Client: My target is an aminoglycoside phosphotransferase domain-containing protein from Planctomycetaceae, possibly just one domain of it: MSPFADIACEVFKFLETEYGFSVEKCTESNGSSHVLYKNTDNGVAVKITYEFSSAFVFIFVYRLVHGELRENSQPISDDSEIFCIDFNDVIPANHKMKPAYECQEDSLFFDEQNGLRNYVSEFSARLKRFGGPVLRGDFTEFAQAEKIIRQRARKLRE

The starting design is a 92-residue minibinder: VVKKMKKLIKEIAKELAILAKAVKEYKGKKEIKKKLKRKYRFLKRQYKRILIGMKFVPNLNPHQKDHLLGRIEYLLKQLKKFGKKIKKAEEQ

Predicted complex (target, then binder):
């Protein structure tokens, strides 16, 4: 089990205790560490991802299809069905997480002992504060996120 | 987007080489030179992390690619800003 997985399981424990999620899988692959939480009753999964090289944390939220996790197509076209969003896309603008690379060298992210924990904890706080509807299976916010996702896909193709 | 990333990374490498020389040749106060060296090392570490990330680009989803591109663009901006800071410090 990676240090990230230990931190994530501690920091995101409210998903289990308050919303009934279970940790389904912890994986290491392709320069990333992942912790997958699943709640079949609510039809939702949450994947917490740490990109080692980019020092990014992502909260990916999935609406399940017949209890199963589906990834978005690659490439994403205007006709693609969207199963997965980046939670940061639906956080209010004044509360969005700042990318770690925009932090100054004196930020808590670069603290040698606790930097990763500090950063992951900020994402947990945002999910706890703004994620209630989606964590209970209300996917209304996916429509807003779909527009952002399609715009990002178009930008990346150029 | 990978072509754009590679082009920006080449520009970053050029800027780092110029800045390494500028910091080494700085003749002002010892305390200022120490701060410039620390900043240079921080920026160089960010470059090294970006190089590692480039190895995984085929496996990154669009969200991850967008963040990596943003990181590359931001580092280049910070390098140019740092270059201006060194020149300003030399004028004192």
């Amino acid at each position: 089990m990676s240090p990230f997985a230990d931190i994530a399981c501690e920091v995101f424990k409210f998903l289990e205790t308050e919303y009934g999620f279970s940790v389904e899988k912890c994986t290491e692959s392709n320069g990333s560490s992942h912790v997958l939480y699943k709640n079949t009753d609510n039809g939702v999964a949450v994947k917490i991802t740490y990109e080692f090289s980019s020092a990014f944390v992502f909260i990916f939220v999935y609406r399940l299809v017949h209890g199963e996790l589906r990834e978005n197509s690659q490439p994403i076209s205007d006709d693609s069905e969207i199963f997965c969003i980046d939670f940061n896309d639906v956080i209010p603008a004044n509360h969005k997480m700042k990318p770690a690379y925009e932090c100054q060298e004196d930020s808590l992210f670069f603290d040698e002992q606790n930097g990763l924990r500090n950063y992951v904890s900020e994402f947990s706080a945002r999910l706890k504060r703004f994620g209630g509807p989606v964590l209970r299976g209300d996917f209304t916010e996916f429509a807003q996120a779909e527009k952002i996702i399609r715009q990002r896909a178009r930008k990346l193709r150029e | 987007v990978v072509k754009k990333m590679k082009k920006l990374i080449k520009e970053i490498a050029k800027e780092l080489a110029i800045l390494a020389k500028a910091v080494k040749e700085y003749k002002g106060k010892k305390e200022i030179k120490k701060k410039l060296k620390r900043k240079y090392r921080f920026l160089k570490r960010q470059y090294k992390r970006i190089l590692i990330g480039m190895k995984f680009v085929p496996n990154l989803n669009p969200h991850q690619k967008d963040h990596l591109l943003g990181r590359i663009e931001y580092l280049l901006k910070q390098l140019k800003k740092f270059g201006k800071k060194i020149k300003k410090a030399e004028e004192q």

What is the site like?

Consultant: The target offers strand residues E51, F56, F58 and F60, helical Y101, I149, R152 and L156, and loops bearing N30 and E105. The binder meets them mainly with its second and third helices. Every structure and binding verdict here is computed, not measured.

Client: Beginning from that binder, what about Q to F at position 64 with Y to D at position 74?

Consultant: The variant underperforms in silico, with no reliable pose. Binder Q64 hydrogen-bonds to target E51, which phenylalanine's side chain cannot do, and binder Y74 rests on target Y101 and E102, where aspartate might be repelled. Either change could be responsible. The start remains the working design.

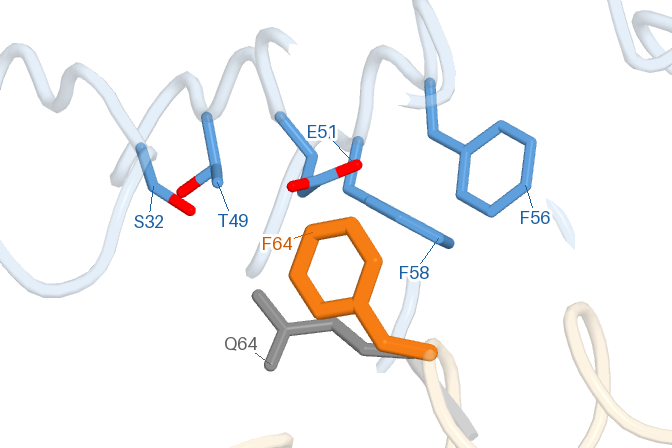
Q to F at position 64 near target E51 and F58, with the old side chain gray, the new one orange and target residues blue. Dashes in these pictures mark polar contacts in a single prediction; some don't hold up in repeat predictions, and the text doesn't count them.

Client: And V to Y at position 1 with D to I at position 66?

Consultant: Predicted affinity holds level, so neither is kept. Both residues at position 1 lie against target L156. Isoleucine still touches target R152 and L156 but forfeits aspartate's salt bridges to R152 and K155, suggesting these are dispensable.

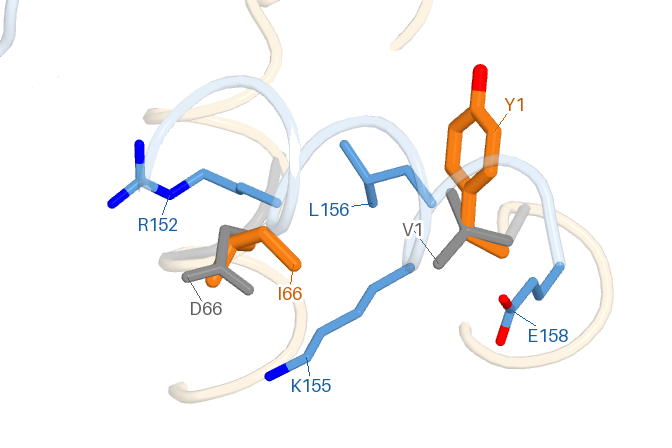
The substitutions at positions 1 and 66, with target R152, K155 and L156.

Client: How about F to R at position 42 and F to L at position 56?

Consultant: The pair is predicted to be tolerated, without gain, and is set aside. Arginine keeps contact with target E105 but loses F110, while leucine only grazes the target's N30 and G31, where the ring rested. Neither ring seems essential.

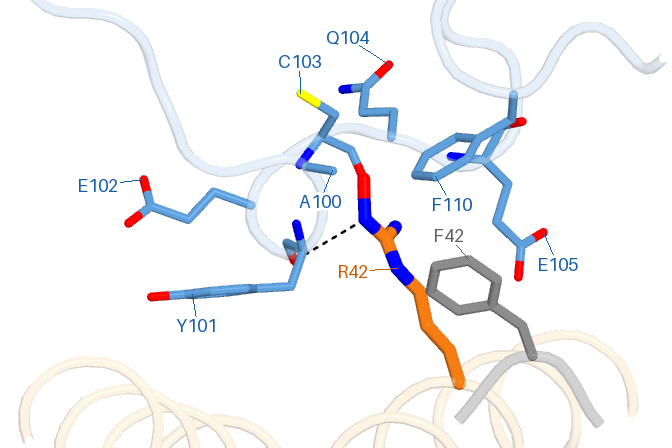
F to R at position 42, with target E105 and F110.

Client: What of Q to W at position 64 with D to N at position 66?

Consultant: Predicted binding is weaker, and both are dropped. No dependable pose emerges. Asparagine removes the charge that paired with target R152 and K155, but so did isoleucine. I therefore suspect the bulky ring replacing glutamine beside target E51, though neither substitution is isolated.

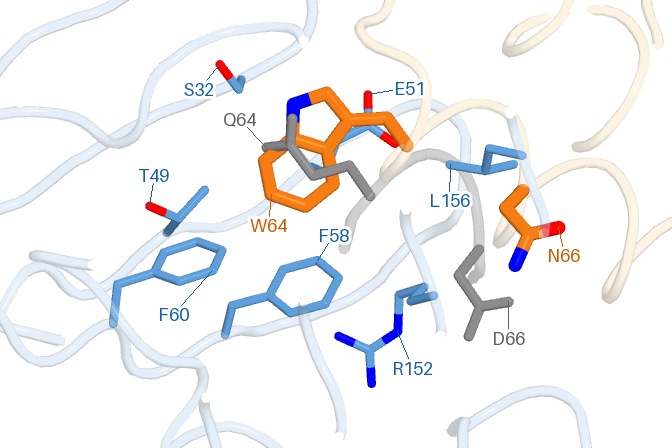
The substitutions at positions 64 and 66, with target E51, F58 and R152.

Client: Take F to G at position 56 with L to F at position 69.

Consultant: Predicted affinity is about the same, and the working design stays. Glycine gives up the contact with target N30 and G31, and position 69 only brushes target K155 either way. New contacts with target I76 and E158 may compensate.

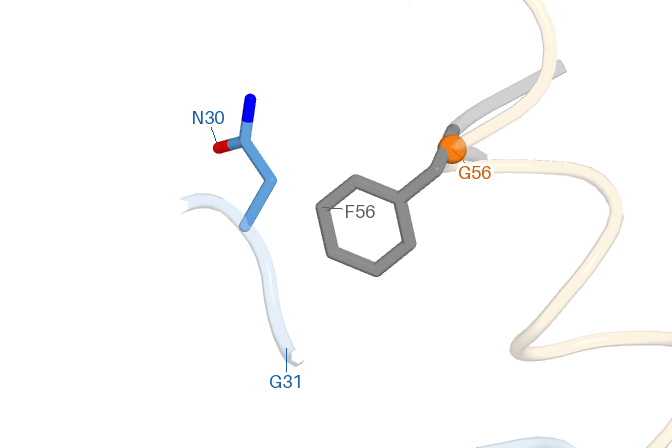
F to G at position 56, with target N30 and G31.

Client: What does G to L at position 53 do?

Consultant: It outperforms in silico and becomes the working design. Glycine scarcely reached target S53, whereas leucine lies against target E51, plausibly filling empty space. Binder H63 also trades its hydrogen bond to target R152 for one to the backbone of C84, and binder P62 meets target I76.

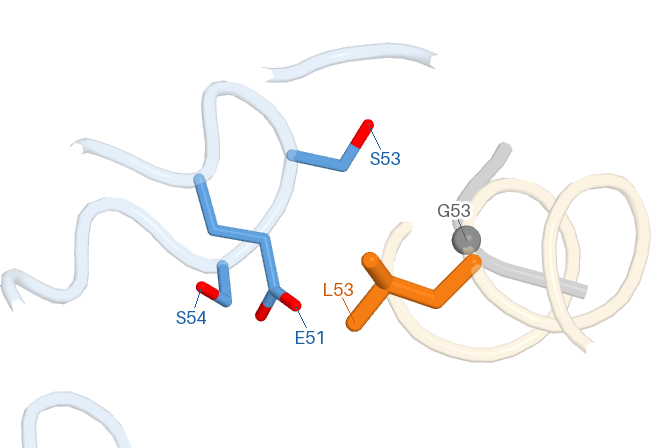
G to L at position 53, with target E51, S53 and S54.

Client: And H to F at position 63 with R to F at position 71?

Consultant: Predicted affinity rises, so both are carried forward. Binder F63 loses histidine's backbone hydrogen bond but nestles among target F60, C84, I85, D86 and I149. Binder F71 gives up arginine's bond to the backbone of target S54 and sits against target F56 and Y101. These largely nonpolar surfaces probably suit phenylalanine, though the credit cannot be divided.

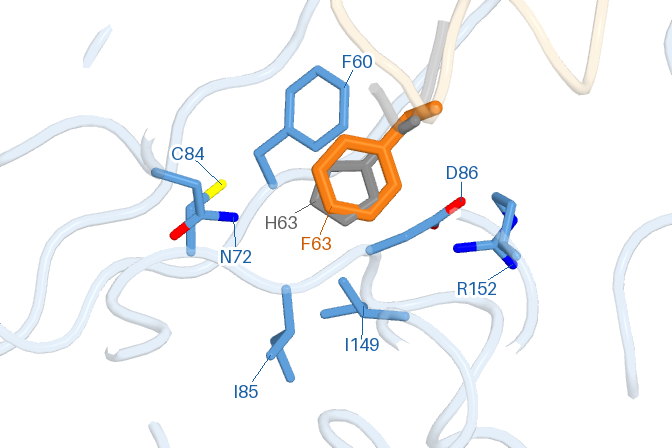
H to F at position 63, with target F60, C84, I85, D86 and I149.

Client: What about V to Y at position 1 with R to N at position 49?

Consultant: Predicted affinity falls, and the pair is discarded. Tyrosine keeps valine's contact with target L156. Asparagine preserves arginine's hydrogen bond to the backbone of target S53 but no longer reaches F110. That lost reach is the likelier cause, since the tyrosine appeared earlier in a neutral pair.

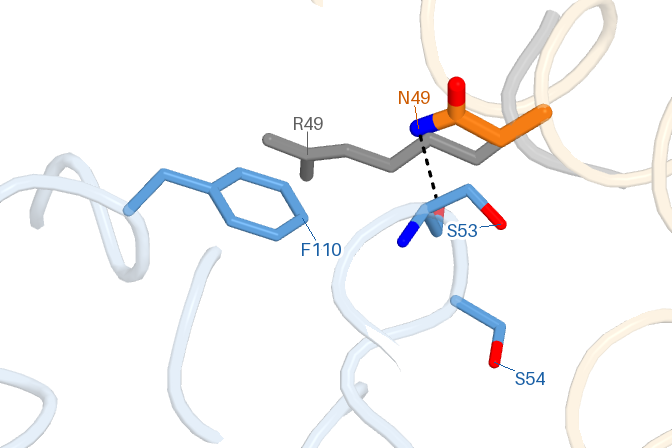
R to N at position 49, with target S53 and F110.

Client: How do G to N at position 70 and Y to H at position 74 fare?

Consultant: Together they are predicted to be advantageous and join the working design. Where glycine only skimmed target Y101, asparagine hydrogen-bonds to target K155. Histidine retains tyrosine's contacts with target Y101 and E102 and adds a bond to the Y101 backbone. Either new bond could account for the gain.

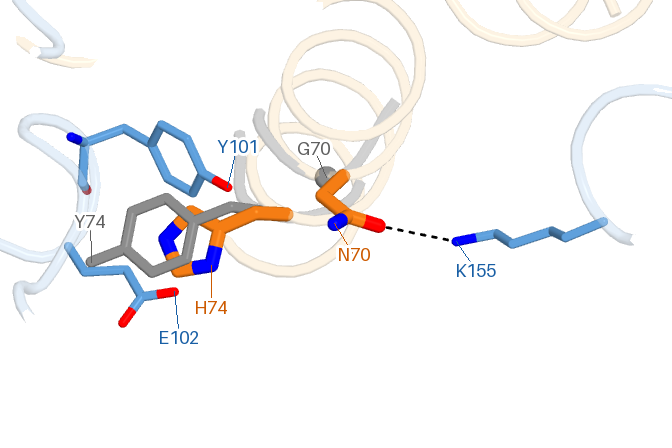
The substitutions at positions 70 and 74, with target Y101, E102 and K155.

Client: And L to E at position 60 with L to V at position 69?

Consultant: This variant underperforms in silico and is left behind. Glutamate hydrogen-bonds to target N30, but binder N59 loses its contact there. Leucine 60 lay near target E51, so a new acid might be repelled. Position 69 stays marginal, brushing target L156 instead of K155.

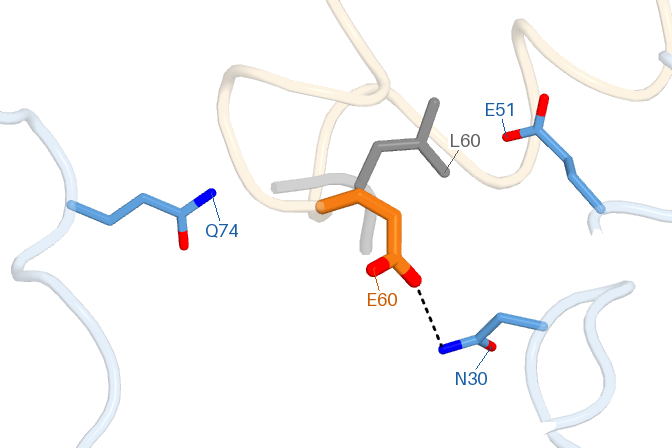
L to E at position 60, with target N30, E51 and Q74.

Client: Consider L to K at position 53 with L to M at position 69.

Consultant: Predicted binding is far weaker, so both leucines stay. Binder L53 lay against target E51, S53 and S54, while lysine finds no stable partner. The pose shifts, losing contacts with target E105. Position 69 hardly touches the target before or after, so I suspect the charge at 53.

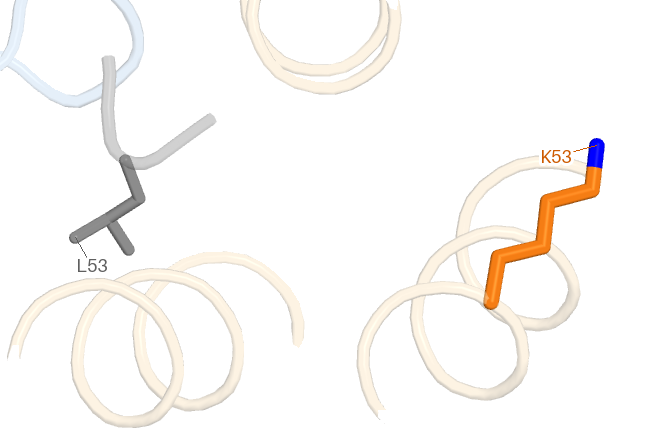
L to K at position 53, with the old binder laid onto the new pose and no target residue near enough to draw.

Client: What about L to K at position 69 with F to Y at position 71?

Consultant: These are predicted to be tolerated, no more, and are not adopted. Lysine reaches target L156, where leucine only grazed K155. Tyrosine keeps phenylalanine's contacts with target S54 and Y101, suggesting either ring serves.

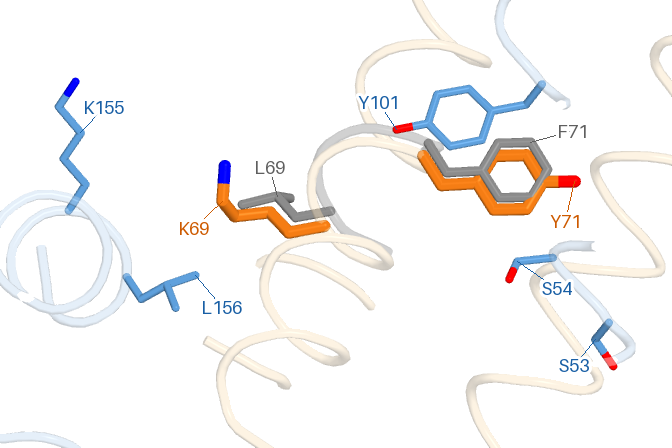
The substitutions at positions 69 and 71, with target S54, Y101 and L156.

Client: And K to R at position 39?

Consultant: It is predicted to be severely damaging, so lysine stays. Binder K39 forms a salt bridge with target E105, and with arginine no trustworthy pose is found. The charge is conserved, and the contacts do not explain so large a drop.

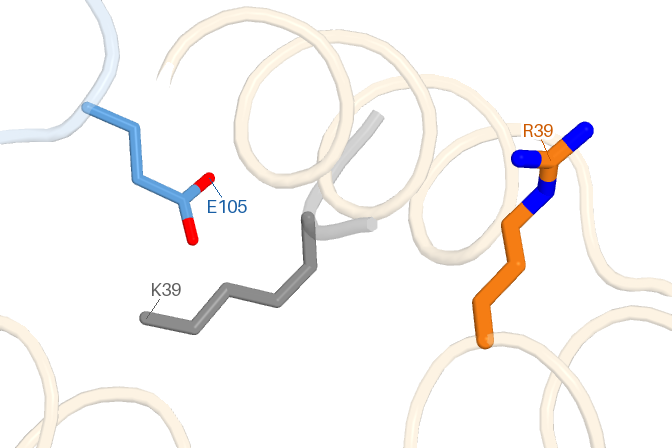
K to R at position 39, laid onto the earlier design's pose beside target E105.

Client: How about F to Y at position 56 with D to Q at position 66?

Consultant: Predicted binding is stronger, and both enter the working design. Tyrosine covers target N30 and G31 as phenylalanine did. Glutamine stays against target R152 without aspartate's salt bridges, and binder K65 gains a hydrogen bond to target Q74. That bond may help, but neither substitution can claim the gain alone.

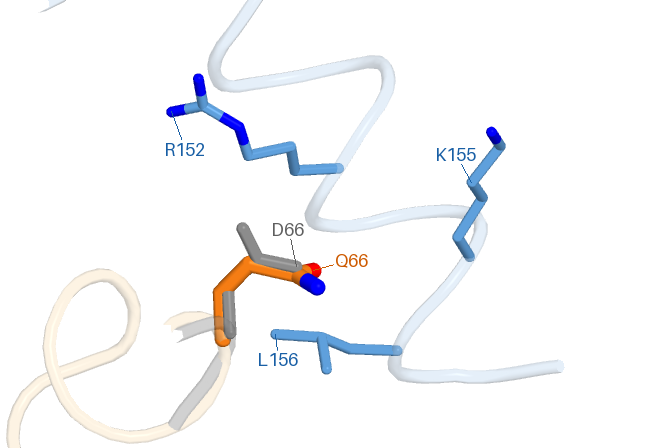
D to Q at position 66, with target R152, K155 and L156.

Client: What about F to L at position 42?

Consultant: Predicted affinity is essentially unchanged, so phenylalanine is retained. Leucine touches target Q104 but no longer E105. Binder K39 loses its salt bridge to target E105, perhaps offset by a new one between binder R45 and target D106.

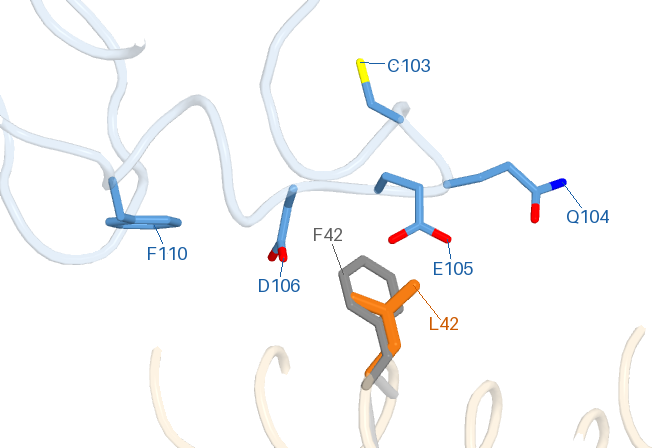
F to L at position 42, with target Q104, E105 and D106.

Client: Which design comes out best overall?

Consultant: The one carrying L53, Y56, F63, Q66, N70, F71 and H74. It far outperforms the start in silico, with a confidently predicted interface: VVKKMKKLIKEIAKELAILAKAVKEYKGKKEIKKKLKRKYRFLKRQYKRILILMKYVPNLNPFQKQHLLNFIEHLLKQLKKFGKKIKKAEEQ

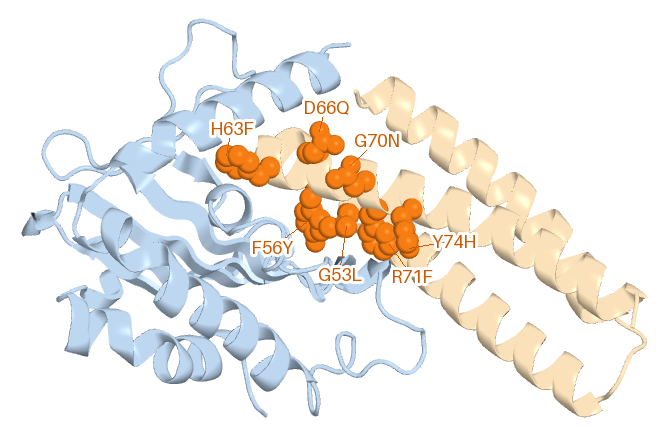
The final complex, with the target pale blue, the binder pale orange and side chains that differ from the start as orange spheres.

Client: So what does this target want from a binder?

Consultant: The predictions favor leucine at binder position 53 beside target E51, phenylalanine at 63 against target F60, I85 and I149, and an aromatic ring at 71 against target Y101. Around these they favor polar partners: binder Q64 for target E51, H74 for the backbone of target Y101, and a long R49 reaching target F110. Binder Y56, Q66 and N70 belong to favored pairs, though N70's bond is not evident in the final model. Positions 42, 56 and 66 accept some variety.

They disfavor arginine in place of binder K39. Less certainly, since these changes came in pairs, they argue against lysine at 53, large rings at 64, a shorter residue at 49, and acids at 60 or 74.